# Interface mutations in an antibody Fv directed at a Mesorhizobium colicin immunity domain-containing protein

The target, a colicin immunity domain-containing protein from an unclassified Mesorhizobium, or possibly one domain of it: EAQSQAVRICLDDRKTGRRTMSSVSGEYRALVETFLAREIDAPKLVEIYLKKFKDETRAIPEQEFKVIDEIFADIDSYTSDISLIRENPRFYVDEAQLRVKVAEALDRLP

The starting antibody Fv: VH: QVQLQESGPGLVKPSQTLSLTCSFSGFSLSTSDITIGWIRQPSGKGLEWLAHIPDEERKRYNPSLKSRLTISKDTSKNQVSLKITSVTAADTAVYFCARLNLEKLSFDSWGQGTLVTVSS VL: DIQMTQSTSSLSASVGDRVTITCRASQSINSTLNWYQQKPGKAVKLLIYWASKLQSGVPSRFSGSGSGTDYTLTISSLQQEDFATYFCQQYESGIRTFGQGTKLEIK

Folding the sequences together gives this model.
């Protein structure tokens, strides 16, 4: 489960008024783009993204954080275990489903 | 400490295949999850990314050169190789292997480079 | 493809000078901009990643800045060992592109 903490939520929403994406969010977009470009597979995306997000201490504008947090939750629901997906299709996704979910989420970053 | 070293033929005739090898010390490909890329630099010119390989299933190539490139990982020899087919004078360059750090999206450790000249 | 342009191919400066090297992308990028240093006879060295983050072991006189299309590498007080060629490099959707390089020559 993805957990929102004060340190991960931008406390200064005043900085989100511009069309320009923050440099922090740009790093997350670029990482997901390596997966979408098939430079890495889902297990590698899970490893790198979860670590980056869990270690994140910088302020992120709230609207951008919501997308980044959604992607975290999508990535955290990935499994290669077909039986888990079959038994719990609402809670687990395979790589193809993950690819669709994160691509749609990225479209909502400014 | 990771060190990379390129090895190549020095001189290759036009239309032949250029083969390059990147060797490592300080880690083993069989136990390490490392991504290696190849970059080249023609004399007096800029750098051009050619390919990289996190694993045999995730090879990536520069689209402009893709039809001529093959990158592979040989864990038994602890090496990464690059082949370039049908070479011309345009392929004369210094060739570097480098480690791609996926967290930084940057090449954070490079070999010294090896010169390959394509000449009749 | 995104083209990266380093408009200055060669730059001369003296030890102690503040030096700025520029890099322009043909379209906006996600701050996925790296700076590398190349010296004759030595391995290429990563200096800056994510536009502004200093690589471990790189002297603090090096800094990077910029966003969108315009990026800079700054050396706050040039040293003798900084004589080198500097390359910017970007990443976008599986494609990596380098600038042509800026050669920094010590007067």

The site comprises helical residues between Ser23 and Ala37, the Arg38–Asp41 loop, helical Ile48, Lys51 and Lys52, and loop residues Met21 and Arg58. Initially, target Glu39 is surrounded by polar contacts from H:His52, L:Tyr91, L:Gly94 and L:Arg96. The prefixes H: and L: mark the antibody's heavy and light chains, unprefixed residues belong to the target, and numbering is sequential along each chain.

All structures and binding outcomes here come from computation rather than experiment. Each step is compared with the reference, the best design up to that point.

## Step 1. CDR-H1, H3 and L2

What H:D33Q/H:L105Y/L:K53N produces is much weaker predicted binding. In the reference, H:Asp33 forms a salt bridge with Lys44, L:Lys53 forms another with Glu27, and H:Leu105 rests against Ala30 and Thr34. The variant cannot be placed reliably on the target. Neutral amides cannot keep either bridge, and tyrosine may crowd the helix, but these effects are not separated.

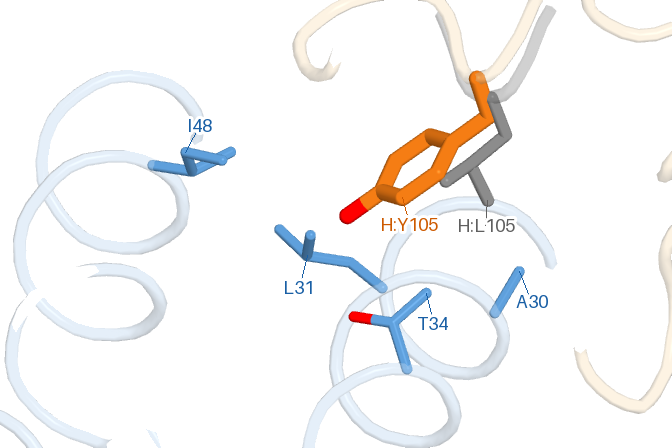
H:L105Y overlaid on the reference complex near Ala30, Leu31, Thr34 and Ile48, with the old side chain gray, the new one orange and target residues blue. Here and below, any dashes link polar atoms that lie close in one sampled model; the text follows the consensus of the predictions, so the two can differ.

## Step 2. CDR-H2 and L1

Predicted affinity class for H:P54I/H:R60N/L:T32V: essentially unaltered. H:Asn60 exchanges the arginine's hydrogen bond to the Ala37 backbone for one to Glu39. H:Ile54 reaches Ile40, whereas proline only grazes Glu39, and L:Val32 stays as marginal to Ala30 as threonine. Gains and losses may offset each other, and the mutations are not retained.

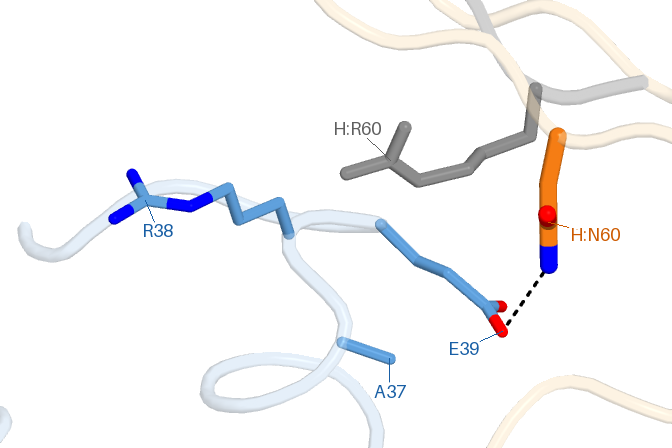
H:R60N with target Ala37, Arg38 and Glu39.

## Step 3. CDR-H2 and L2

Applied to this binder, H:R58K/L:W50S/L:K53Q is predicted to be strongly detrimental to binding. In the reference, H:Arg58 lies along Glu39–Asp41 and pairs with Asp41, L:Trp50 covers Glu27 and Ala30, and L:Lys53 pairs with Glu27. No dependable complex emerges for the variant. Losing both the indole surface and the nearby positive charge plausibly loosens CDR-L2, although the shorter H:Lys58 may contribute.

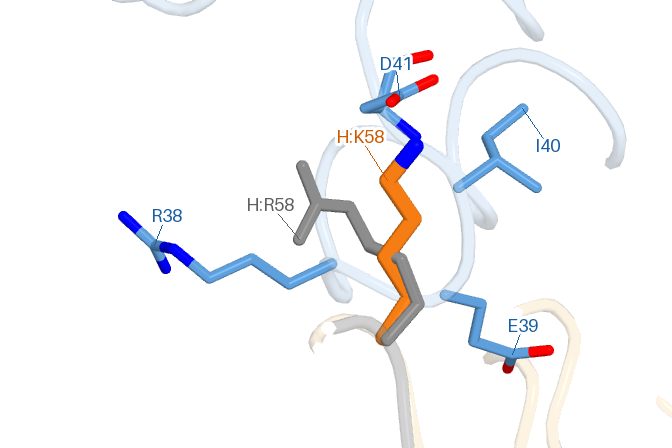
H:R58K overlaid on the reference complex, with target Arg38 through Asp41.

## Step 4. CDR-H2, L2 and L3

H:K59T/L:K53N/L:Y91N produces much weaker modelled binding. H:Lys59 has no stable target contact to lose, but L:Tyr91 lies against Thr34 and Glu39, hydrogen bonding to the backbone of the first and to the second. Asparagine is probably too short to span them, and the L:Lys53 salt bridge is again forfeited. The variant's own contacts are uncertain.

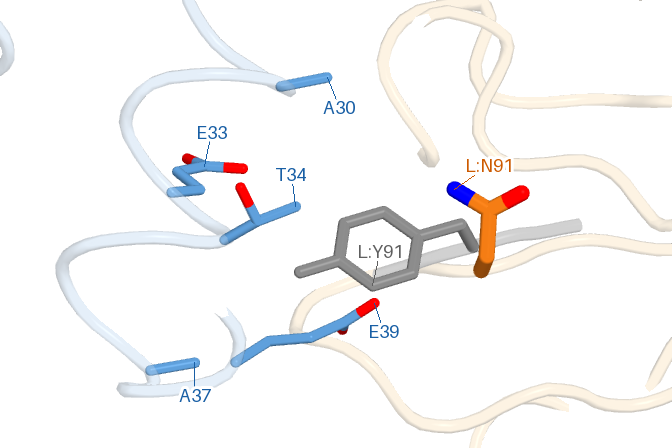
L:Y91N with target Ala30, Glu33, Thr34, Ala37 and Glu39.

## Step 5. CDR-L1 and L2

Computed affinity class for L:T32L/L:W50R/L:K53D: severely compromised. Arginine replaces the ring covering Glu27 and Ala30, aspartate may repel Glu27 where lysine attracts it, and leucine adds bulk where L:Thr32 only brushes Ala30. No reliable binding geometry is found, and the starting design remains the reference. Every large loss so far replaces L:Lys53, but always alongside another contact residue, so its own importance is unresolved.

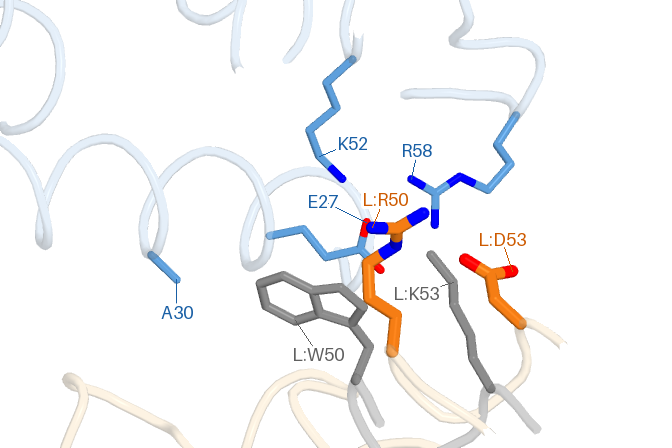
L:W50R/L:K53D with target Glu27, Ala30, Lys52 and Arg58.

## Step 6. CDR-H2, L1 and L3

Applied to the reference, H:R60F/L:S31N/L:E92R is predicted to be beneficial for binding. L:Glu92 has no lasting contact, whereas L:Arg92 forms a salt bridge with Glu33. L:Ser31 merely skims Ser23, whereas L:Asn31 sits against Glu27 and hydrogen bonds to it.

H:Phe60 still touches Glu39 but gives up the bond to the Ala37 backbone. Elsewhere, H:Asp33 loses both its Lys44 bridge and its unfavorable proximity to Glu47, which H:Glu103 now approaches. The new partners for two helix carboxylates probably outweigh the losses. This variant becomes the reference.

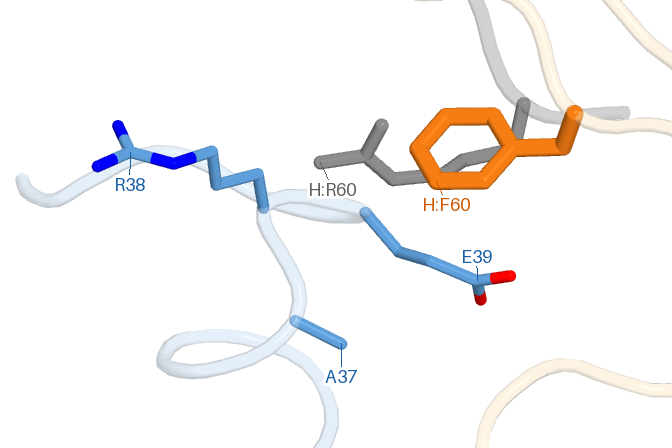
H:R60F with target Ala37, Arg38 and Glu39.

## Step 7. CDR-H1, H2 and H3

What H:I34L/H:F60R/H:L102F produces is tighter predicted binding. The restored H:Arg60 recovers its hydrogen bond to the Ala37 backbone. H:Phe102 meets both Glu39 and Ile40, where leucine in the reference meets only Ile40, and L:Tyr91 gains a hydrogen bond to Glu39. Neither residue at H:34 contacts the target consistently.

Fuller enclosure of the target loop is a reasonable explanation, although the ring and the arginine cannot be credited separately. All three mutations are carried into the new reference.

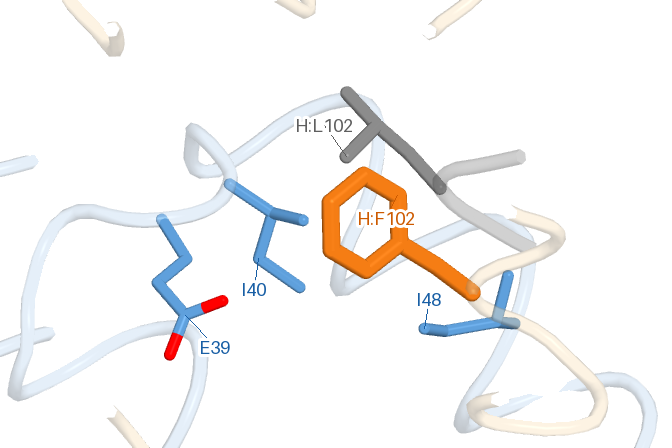
H:L102F with target Glu39, Ile40 and Ile48.

## Step 8. CDR-H2 and L3

Predicted affinity class for H:R58N/L:S93T/L:G94L: about the same. H:Arg58 runs along Arg38–Asp41, while H:Asn58 engages only Arg38, including a hydrogen bond to its backbone. L:Thr93 loses the serine's bond to the Glu33 backbone. L:Leu94 trades the glycine's backbone bond to Glu39 for contact with Thr34 and Ala37. Added packing may compensate for the lost polar contacts, and the reference is unchanged.

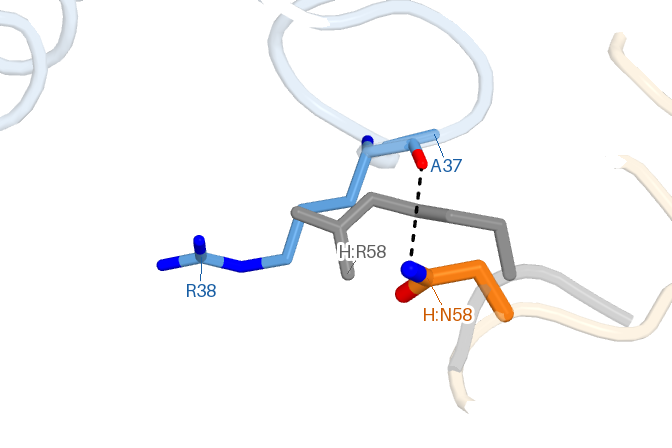
H:R58N with target Ala37 and Arg38, the reference binder being overlaid on the variant complex.

## Step 9. CDR-L1 and L3

In this binder, L:N31L/L:R92M/L:R96F is predicted to be highly detrimental to binding. L:Asn31 hydrogen bonds to Glu27, and L:Arg92 and L:Arg96 form salt bridges with Glu33 and Glu39, respectively. Their nonpolar replacements can do neither, and the variant has no trustworthy placement. Covering carboxylates while removing their polar partners is the likely cost.

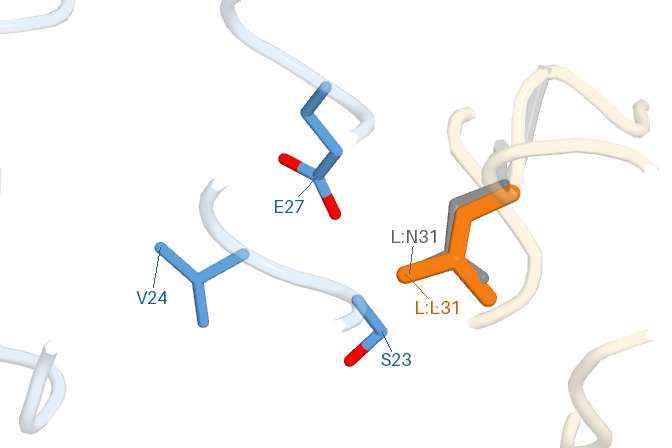
L:N31L overlaid on the reference complex, with target Ser23, Val24 and Glu27.

## Step 10. CDR-H2, L1 and L2

H:R60I/L:N30M/L:W50L produces much weaker computed binding. L:Trp50 spans Glu27, Ala30 and Leu31, but leucine reaches only Glu27. H:Ile60 stays against Glu39 without bonding to Ala37, and L:Met30 adds Met21 to the existing Gly26 contact. Because steps 2 and 6 tolerate replacement of H:Arg60, the missing tryptophan is the leading suspect, though it is not tested alone.

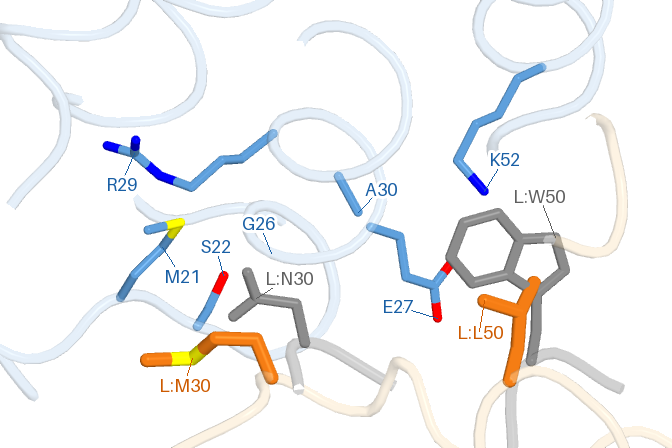
L:N30M/L:W50L with target residues including Met21, Gly26, Glu27 and Ala30.

## Step 11. CDR-H2, L1 and L3

Modelled affinity class for H:E57G/L:N31S/L:R92E: compromised. The two light-chain reversions remove the Glu27 hydrogen bond and the Glu33 salt bridge. H:Glu57 has no persistent contact, and glycine there scarcely reaches Arg38 and Glu39. The result supports the light-chain pair as the source of the gain in step 6, without distinguishing between them or excluding an effect of glycine on loop flexibility.

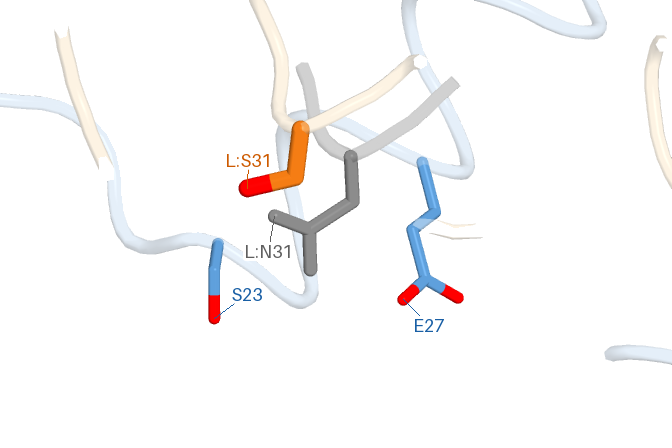
L:N31S with target Ser23 and Glu27.

## Step 12. CDR-H2 and L3

Applied to the reference, H:R58K/H:R60E/L:S93N is expected to be detrimental to binding. H:Lys58 keeps only Arg38 from the arginine's extended loop contact, and L:Asn93 loses the serine's bond to the Glu33 backbone. H:Glu60 gives up the Ala37 bond and brings a negative charge beside Glu39. Repulsion could explain why this variant fares worse than those carrying neutral residues at H:60 in steps 2 and 6.

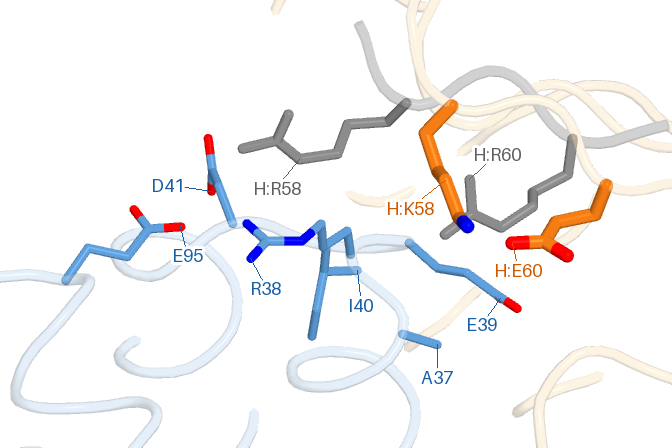
H:R58K/H:R60E with target Ala37 through Asp41, and Glu95.

## Step 13. CDR-H3 and L1

What H:F102L/H:E103D/L:N31S produces is far weaker predicted binding. Each mutation shrinks a contacting side chain: H:Phe102 on Glu39 and Ile40, H:Glu103 on Ile48 and Lys51, and L:Asn31 on Glu27. The variant's position on the target is unresolved. H:Leu102 and L:Ser31 both occur in the starting complex, which casts suspicion on the shorter reach of H:Asp103, or on the combination.

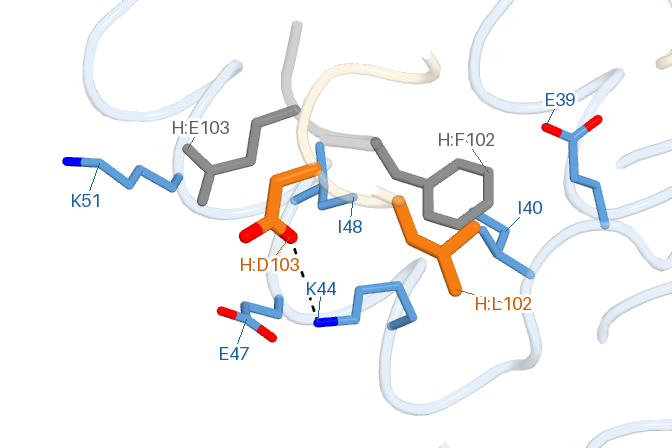
H:F102L/H:E103D with target Glu39, Ile40, Lys44, Glu47, Ile48 and Lys51.

## Step 14. CDR-H2, H3 and L3

Predicted affinity class for H:R60N/H:F102Q/L:R96T: severely compromised. The Ala37 hydrogen bond, the aromatic contact with Glu39 and Ile40, and the Glu39 salt bridge disappear together. The Fv adopts a different placement, in which H:Gln102 grazes Lys66 and the other two new residues find no stable partner. Since H:Asn60 is tolerated in step 2, the other mutations probably matter more.

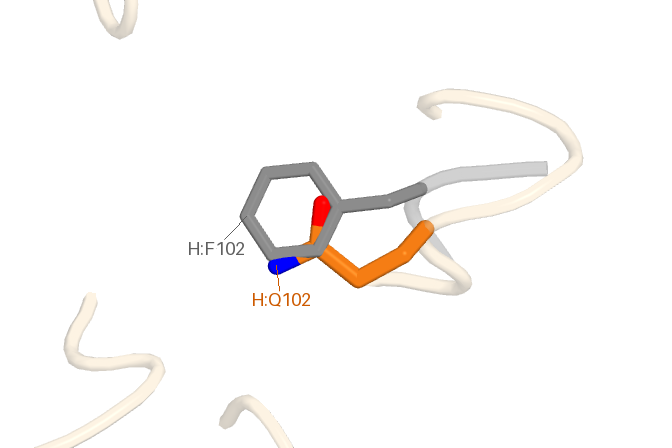
H:F102Q with the reference binder overlaid on the variant complex and no target residue near enough to draw.

## Step 15. CDR-H3 and L3

Applied to this binder, H:L105F/L:Y91T/L:R96V is predicted to be strongly detrimental to binding. In the reference, H:Leu105 fits against Leu31 and Thr34, while L:Tyr91 and L:Arg96 hold Glu39. The variant sits differently, with H:Phe105 against Phe65 and Lys66, L:Thr91 just reaching Asp69, and L:Val96 disengaged. Removing two partners of Glu39 probably releases the original site, and extra bulk at H:105 may add to this.

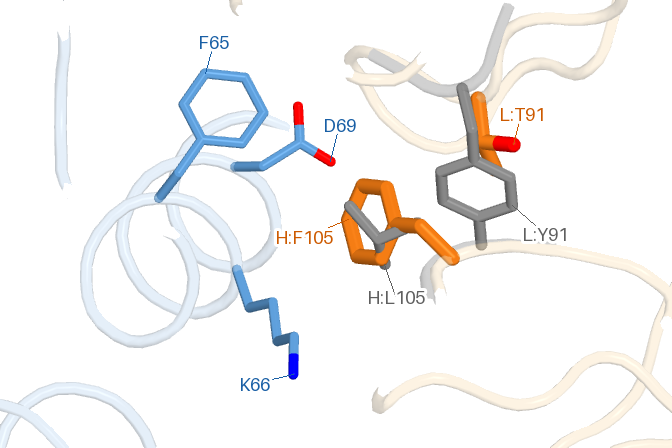
H:L105F/L:Y91T with target Phe65, Lys66 and Asp69, the reference binder being overlaid on the variant complex.

## Final design and target preferences

The best design overall is the reference from step 7: VH: QVQLQESGPGLVKPSQTLSLTCSFSGFSLSTSDLTIGWIRQPSGKGLEWLAHIPDEERKRYNPSLKSRLTISKDTSKNQVSLKITSVTAADTAVYFCARLNFEKLSFDSWGQGTLVTVSS VL: DIQMTQSTSSLSASVGDRVTITCRASQSINNTLNWYQQKPGKAVKLLIYWASKLQSGVPSRFSGSGSGTDYTLTISSLQQEDFATYFCQQYRSGIRTFGQGTKLEIK

It differs from the start by H:I34L/H:L102F/L:S31N/L:E92R. Its predicted binding is far better, and its interface is modelled with confidence.

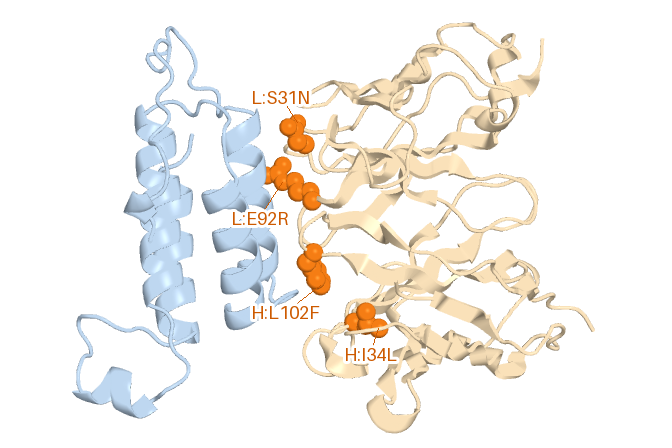
The final complex, with the target pale blue, the binder pale orange and side chains that differ from the start as orange spheres.

The predictions favor a binder that gives the target's glutamates polar partners. Glu39 is central, taking a positive charge from L:Arg96 and hydrogen bonds from L:Tyr91 and the L:Gly94 backbone. Along the helix, Glu33 suits an arginine at L:92, and Glu27 a hydrogen-bond donor such as L:Asn31.

Around these, the models favor broad aromatic side chains at L:50, over Glu27, Ala30 and Leu31, and at H:102, over Glu39 and Ile40. They also favor keeping leucine at H:105 and the reach of glutamate at H:103. Arginines at H:58 and H:60 follow Ala37–Asp41, although these positions, like L:93 and L:94, accept some neutral replacements in combination.

The changes to avoid are stripping polar partners from the glutamates, placing acids at H:60 or L:92, shrinking L:Trp50 and enlarging H:Leu105. Replacing L:Lys53 also accompanies large predicted losses in the starting design, though in the final model it lacks its salt bridge and lies near the like-charged target Arg58. Because every step combines mutations, all of these single-position preferences remain inferences.